The target is a putative deacylase from bacteria.

Target sequence: MPRKPFTICGETIAPGSRATLSLPLPSQSSYTPLAMPIHVIHGRRDGPVVFISAAIHGDEINGIEIIRRVRHSKTLERLKGTLICVPIVNVYGFFNHTRYLPDGRDLNRSFPGSKNGSLASRVARIFAEEVVDRSTHGIDLHTGSNHRAN

Starting binder sequence: MKITIRSKLSSLGEVSLEEHQRYVDALDERLRELLAEHLPGAEISTEIIERGASLEIEMEVADGEERDAFDDAVAGALEYLIEVMQQ

Co-folded model of the target and the binder:
């Protein structure tokens, strides 16, 4: 039986293929929209759907480089299942160099979120629906305090 | 140099406590091997702190030239963990 393609963010990824996708995020204005970058590696063989994420707090950036190294590893040529890499979950905080979203809320404490509510709650709902709910396993990378340990 | 790794046991769907413990053990074992190889002077501490929605890995890192070796070790340990999850 041929392995089924993987569908995420409205895109379909064939077995043995990779994709870089953009998950649209809410905007407070009528201009530049924001999106959460997502990298998908969909293996040729069946297996678990694993996500790996970082920067749920925008000032915790060390995990971004770690994820980059993982997703470029040659070991993924033999991946059984699917790997979803989300290097920057809190895109708003990342660009503003802050732990919190623009509404002052902690994204990590806003799960499972809702479609109606604070910015943090809506972003959490989007990530949960598109990434977490499609996954069988999850790895979230946190680093120590950037203003003290770094 | 002190490296502290905190891991939360989590349930994502129907993953059992036994599976979570197996994942934490695999990560701990591989990470200690790679850190000892790349950062032989590092003091390593690992703890499981609480349940969450996913496996959360909390790390304190040193600055400077040791960061590259640290990033390689953690990436390698995560690659191994992903392979363990395939079993």
């Amino acid at each position: 039986m041929p392995r089924k393609p993987f569908t995420i963010c409205g895109e379909t990824i064939a077995p043995g293929s990779r994709a870089t996708l953009s998950l649209p995020l809410p905007s407070q204005s009528s201009y530049t929209p924001l999106a959460m970058p997502i990298h998908v590696i969909h293996g040729r063989r069946d297996g678990p759907v694993v996500f790996i994420s970082a920067a749920i707090h925008g000032d915790e950036i060390n995990g971004i480089e770690i994820i980059r190294r993982v997703r470029h590893s040659k070991t993924l040529e033999r991946l059984k299942g699917t790997l979803i890499c989300v290097p920057i979950v809190n895109v708003y905080g990342f660009f503003n160099h802050t732990r919190y979203l623009p509404d002052g809320r902690d994204l990590n404490r806003s799960f499972p979120g809702s479609k109606n509510g604070s910015l943090a709650s809506r972003v959490a709902r989007i990530f949960a629906e598109e990434v977490v709910d499609r996954s069988t396993h999850g790895i979230d990378l946190h680093t120590g305090s950037n203003h003290r340990a770094n | 140099m002190k490296i502290t790794i905190r891991s939360k046991l989590s349930s994502l769907g129907e993953v059992s406590l036994e599976e979570h413990q197996r994942y934490v053990d695999a990560l701990d074992e591989r990470l200690r091997e790679l850190l000892a190889e790349h950062l032989p002077g590092a003091e390593i501490s690992t703890e499981i702190i609480e349940r969450g929605a996913s496996l959360e890995i909390e790390m304190e890192v040193a600055d400077g030239e040791e960061r590259d070796a640290f990033d390689d070790a953690v990436a390698g340990a995560l690659e191994y963990l992903i392979e363990v999850m395939q079993q």

All structures and binding effects described here are computed predictions, not measurements.

The first variant, p.Asp25Asn/p.Met59Gly/p.Arg67Tyr, makes predicted binding stronger than in the starting design. Tyr67, in the binder's second helix, rests against target Asn62, which the arginine hydrogen-bonded. Binder Asp71 now makes that bond and gives up its salt bridge to target Arg69. Gly59 loses the methionine's backbone bonds to target His142 and Gly144, and position 25 has no lasting contact either way. No edit can be credited alone, and all three go forward as the current lead.

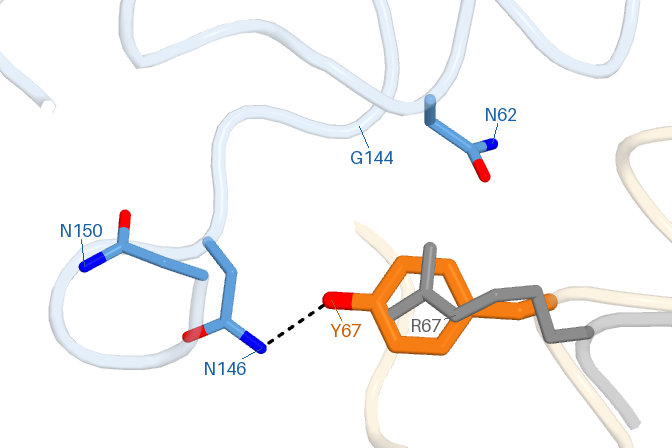
Binder edit p.Arg67Tyr near target Asn62 and Gly144, with the old side chain gray, the new one orange and target residues blue. In every panel, a dashed line is a polar contact in that particular model; the text counts only contacts that most of the models share.

For this binder, p.Ile57Thr is predicted to hinder binding. Ile57, on the binder's third strand, lies against target Leu141 and makes a backbone hydrogen bond to His142. Threonine keeps neither, which suggests that a small polar side chain cannot hold the strand against this hydrophobic spot. The isoleucine stays.

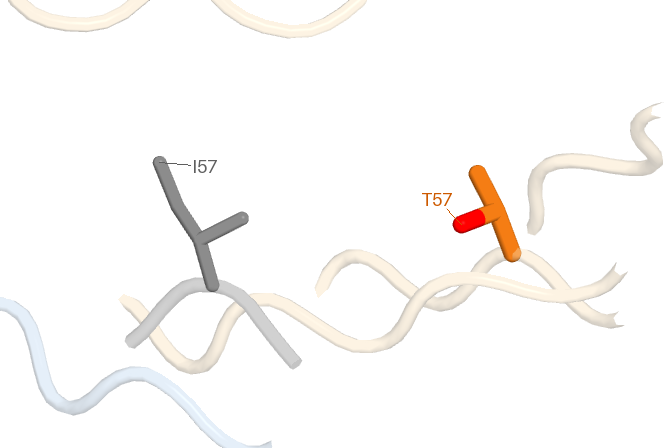
Binder edit p.Ile57Thr, with the old binder superposed on the new pose and no target residue near enough to draw.

Compared with the current lead, p.Ile57Val/p.Glu58Pro produces much looser modelled binding and is dropped. The binder shifts, and Val57 only grazes target Gly144, having lost Leu141 and His142. Pro58 loses the glutamate's faint touch on target His142. Valine has less reach than isoleucine and proline lacks the amide hydrogen of a regular strand, so either could unsettle the pairing.

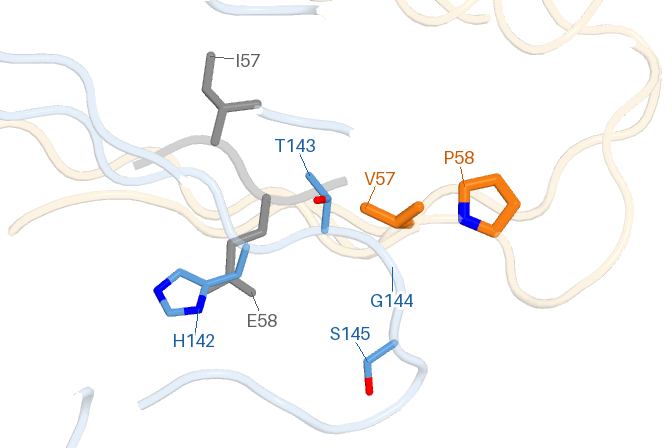
Binder edits p.Ile57Val/p.Glu58Pro beside target His142 to Ser145, with the old binder superposed on the new pose.

Predicted binding verdict for p.Leu55Glu/p.Glu58Gln/p.Val74Ile in the binder: greatly worsened. The complex cannot be placed reliably, so there are no new contacts to read. In the current lead, which stands, Leu55 pairs its backbone with target Asp140, Glu58 skims His142 and Val74 touches Ile66. A new carboxylate near Asp140 is a plausible culprit, but it is not tested alone.

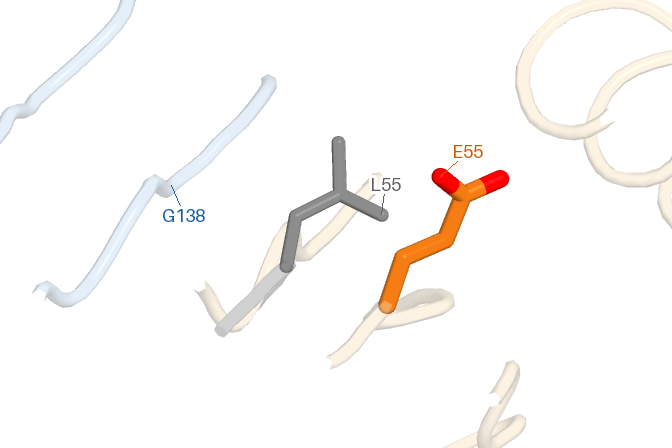
Binder edit p.Leu55Glu next to target Gly138.

The edit p.Leu12Tyr makes computed binding stronger and joins the current lead. In this binder loop, leucine touches target Val132 and His137. Tyrosine keeps both, adds Phe51 and Thr136, and forms a backbone hydrogen bond with Thr136. Nearby, binder Leu9 settles against target His137 and Ile139, and Ser10 bonds to the Gly138 backbone, although Tyr23 loses its hydrogen bond to His137. The ring probably covers this partly aromatic patch better and helps seat the loop.

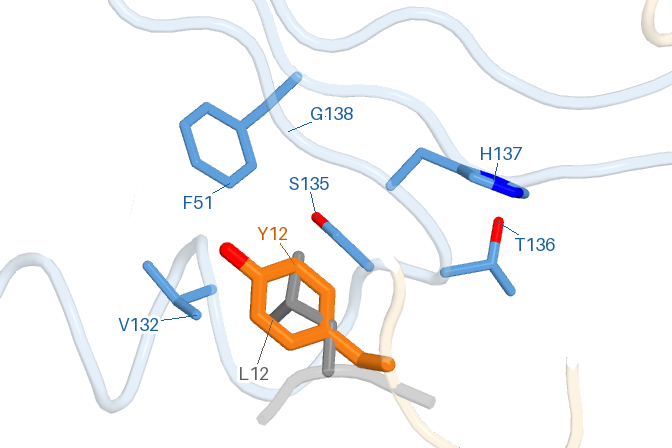
Binder edit p.Leu12Tyr among target Phe51, Val132, Thr136 and His137.

In this binder, p.Lys8Arg is expected to hinder binding, and it is not kept. The loop lysine only brushes target Gly138, and arginine finds no consistent partner. The charge is unchanged, and so small a difference in contact does not explain the loss.

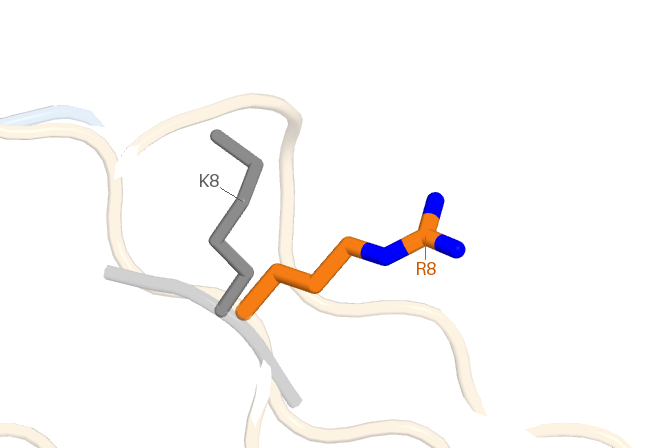
Binder edit p.Lys8Arg, with no target residue close enough to show.

Set against the current lead, p.Ile57Trp/p.Gln86Glu produces roughly equivalent predicted binding. Ile57 by now only skims target His142 and Thr143, whereas tryptophan reaches Asn62, Ile66, Leu141, His142 and Thr143, with backbone bonds to His142 and Gly144. Glu86 repeats the glutamine's contacts with target Leu79 and Lys80. Position 57 seems to have room for a large hydrophobe, but the pair brings no net gain and is left behind.

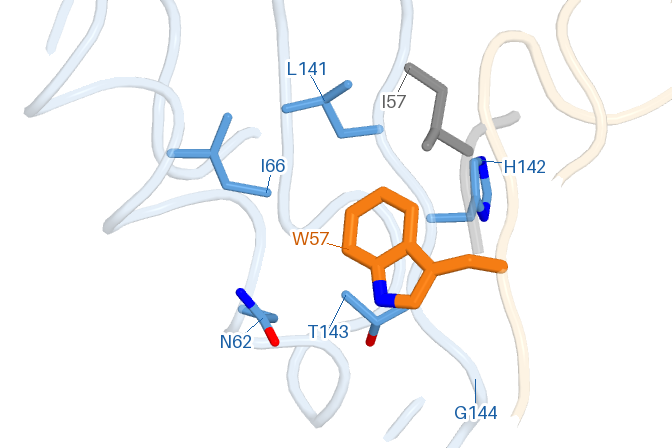
Binder edit p.Ile57Trp among target Asn62, Ile66, Leu141 and His142, with the old binder superposed on the new pose.

Computed binding verdict for p.Leu9Ile in the binder: steady. Both isomers lie against target His137 and Ile139, so this loop position appears indifferent to where the side chain branches. The leucine is retained.

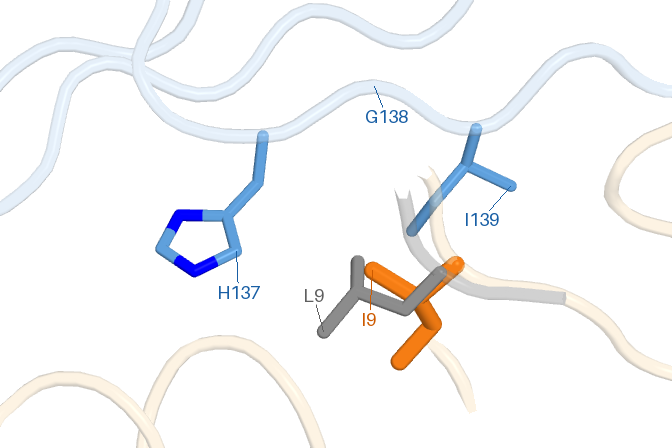
Binder edit p.Leu9Ile beside target His137, Gly138 and Ile139.

The variant p.Leu55Phe/p.Ile82Gln makes predicted binding weaker and is set aside. Phe55 keeps the backbone bond to target Asp140 and adds one to Gly138. In the second helix, Gln82 trades the isoleucine's contact with target Leu83 for Leu76, and hydrogen-bonds to Thr75 and the Val70 backbone. The binder moves, and its Leu9 and Ser10 lose their hold. The new bonds may not repay putting an amide in hydrophobic surroundings, though the phenylalanine could also be responsible.

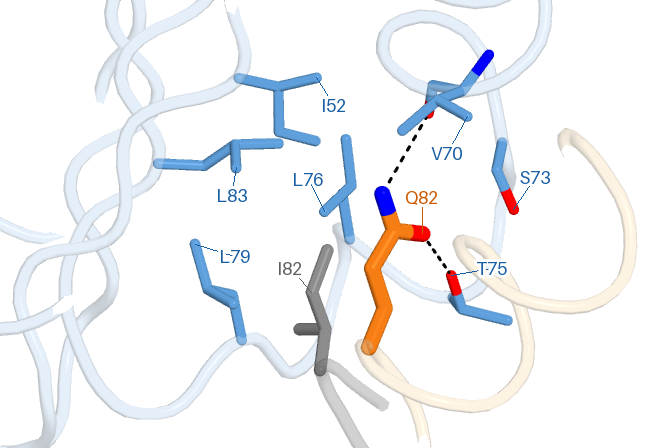
Binder edit p.Ile82Gln near target Val70, Thr75, Leu76 and Leu83.

For this binder, p.Tyr12Trp/p.Gln86Leu hinders modelled binding, so the current lead stands. Trp12 covers the tyrosine's patch plus target Gly138, but lacks the backbone bond to Thr136. Leu86 adds target Pro48 and Val50 to the glutamine's partners. The pose shifts, with the third strand gaining backbone bonds while binder Leu9 and Ser10 lose contacts. The larger ring may displace the loop, but the two edits cannot be separated.

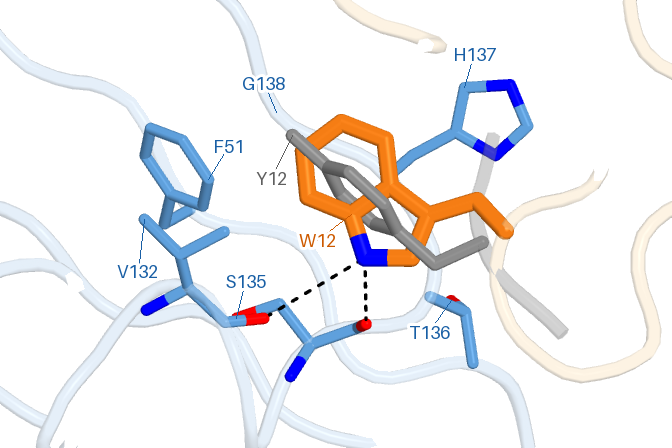
Binder edit p.Tyr12Trp with target Phe51, Val132 and Ser135 to Gly138.

Relative to the current lead, p.Glu79Asp/p.Met85Gln produces far looser predicted binding and is discarded. Both sit in the second helix. The shorter Asp79 still hydrogen-bonds to target Ser73 but no longer nestles against it. Gln85 keeps target His137 and loses the methionine's contact with Pro48, and binder Leu9 and Ser10 again come away. Removing nonpolar surface from this end of the helix is a likely cost.

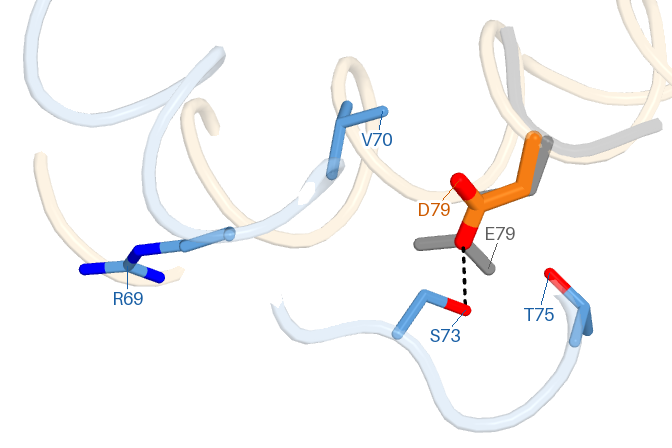
Binder edit p.Glu79Asp near target Arg69, Val70, Ser73 and Thr75.

Expected binding verdict for p.Ser54Tyr/p.Ile82Phe in the binder: worsened. Tyr54, in the loop before the third strand, touches target Asp140 just as serine does. Phe82 keeps target Leu83 and adds Val50, Val70 and Ile139, yet binder Leu9 loses target His137 and binder Gln86 loses target Leu79. Extra bulk may prevent neighbouring residues from seating, although neither edit is isolated. Neither is kept.

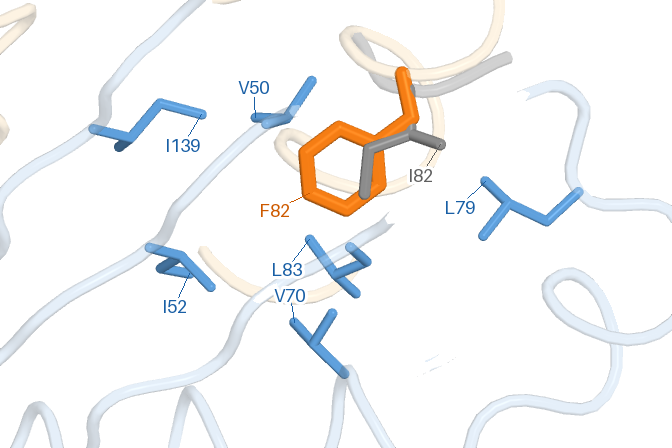
Binder edit p.Ile82Phe among target Val50, Val70, Leu83 and Ile139.

The variant p.Asp68Asn/p.Val74Leu makes computed binding much weaker and goes no further. Asn68 still hydrogen-bonds to target Arg69 but, being neutral, cannot form the aspartate's salt bridge. Leu74 meets target Ile66 as valine does, while the binder shifts and its Ser10 leaves target Gly138. The lost charge pair, a larger residue wedged under the helix, or both could account for this.

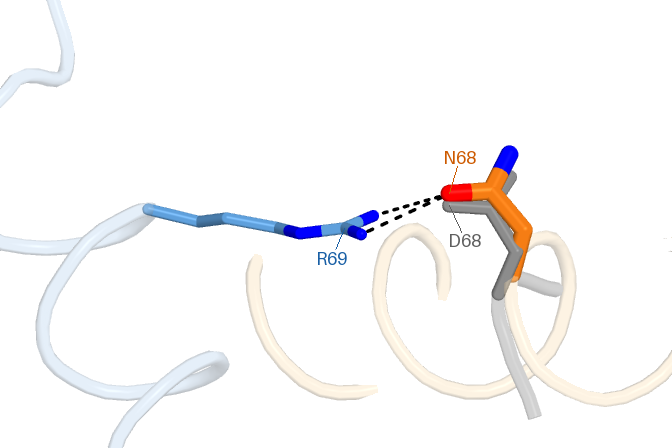
Binder edit p.Asp68Asn facing target Arg69.

For this binder, p.Ser11Pro/p.His20Tyr is predicted to help binding, and both edits enter the current lead. His20, in the first helix, has no lasting target contact, whereas Tyr20 leans on target His137 and makes a backbone-mediated hydrogen bond with it. Pro11 gives up the serine's slight touch on target Thr136 and His137. Binder Leu9 and Ser10 lose contacts, but Val15, Tyr23 and Leu27 gain target Thr136, Pro48 and Ile139, respectively. The first helix seems to take over from the loop, whether through the new ring, the stiffening proline or both.

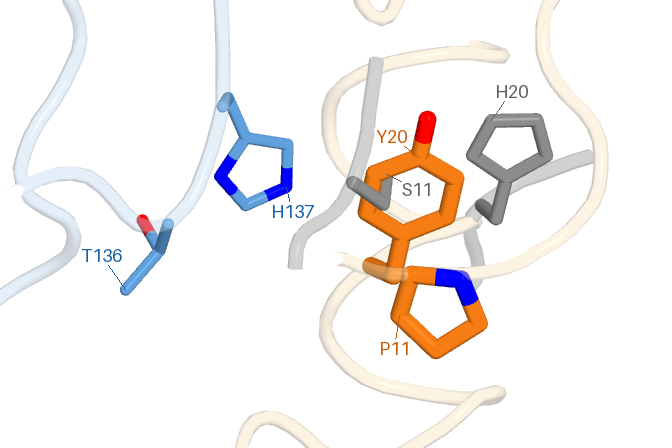
Binder edits p.Ser11Pro/p.His20Tyr near target Thr136 and His137.

Compared with the current lead, p.Ala53Gln/p.Met85Glu produces much looser expected binding and is not adopted. No trustworthy arrangement of the complex emerges. In the current lead, Ala53 sits against target Ile139, and Met85 against Pro48, Val50 and Leu79. Both edits put polar groups on nonpolar surface, and burying a glutamate would probably be especially costly.

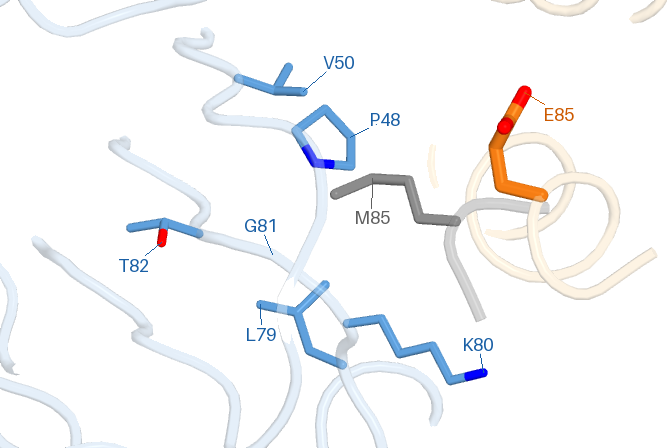
Binder edit p.Met85Glu near target Pro48, Val50 and Leu79, with the variant superposed on the earlier design's pose.

Predicted binding verdict for p.Asp71Leu in the binder: sharply worsened. Asp71, in the second helix, hydrogen-bonds to target Asn62 and touches Ile66. Leucine cannot make that bond and lies instead against target Glu65, Ile66 and Arg69. The pose shifts, and distant binder Tyr12 loses target Thr136 and His137. The aspartate appears to fix the helix's position through polar contact, and it stays.

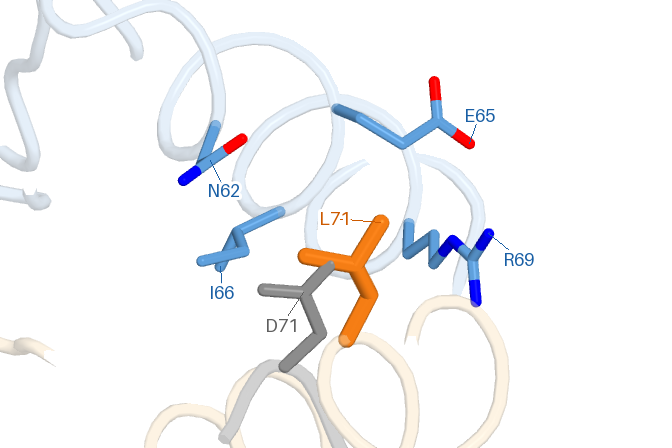
Binder edit p.Asp71Leu among target Asn62, Glu65, Ile66 and Arg69.

The best design overall carries p.Ser11Pro/p.Leu12Tyr/p.His20Tyr/p.Asp25Asn/p.Met59Gly/p.Arg67Tyr. It is predicted to bind far better than the starting design, and its interface is modelled with confidence.

Final binder sequence: MKITIRSKLSPYGEVSLEEYQRYVNALDERLRELLAEHLPGAEISTEIIERGASLEIEGEVADGEEYDAFDDAVAGALEYLIEVMQQ

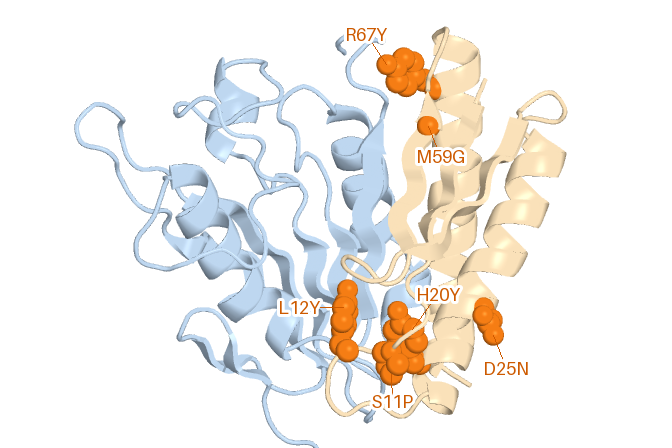
The whole final complex, with the target pale blue, the binder pale orange and side chains that differ from the start as orange spheres.

The predictions favor a binder that pairs a strand, residues 54 to 59, with the target backbone from Gly138 to Gly144. Position 57 wants a sizeable hydrophobe against target Leu141: isoleucine serves, tryptophan seems tolerated and threonine costs binding. They also favor tyrosine at binder position 12, against target Phe51, Thr136 and His137, with Tyr20 and Tyr23 joining it around His137.

Along the binder's second helix, the favored pattern is polar near target Asn62 and Arg69, with Asp71 best supported and Asp68 and Asp72 able to supply salt bridges. It then turns nonpolar, with Val74 on target Ile66, Leu78 on Ile52, Val70 and Ile139, Ile82 by Leu76, and Met85 on Pro48, Val50 and Leu79.

The clearest things to avoid are leucine at binder position 71, threonine at 57 and, for unexplained reasons, arginine at 8. More tentatively, since these edits come only in combinations, the predictions disfavor proline within the pairing strand, polar residues at 53, 55, 82 or 85, and added bulk at 74 or 82.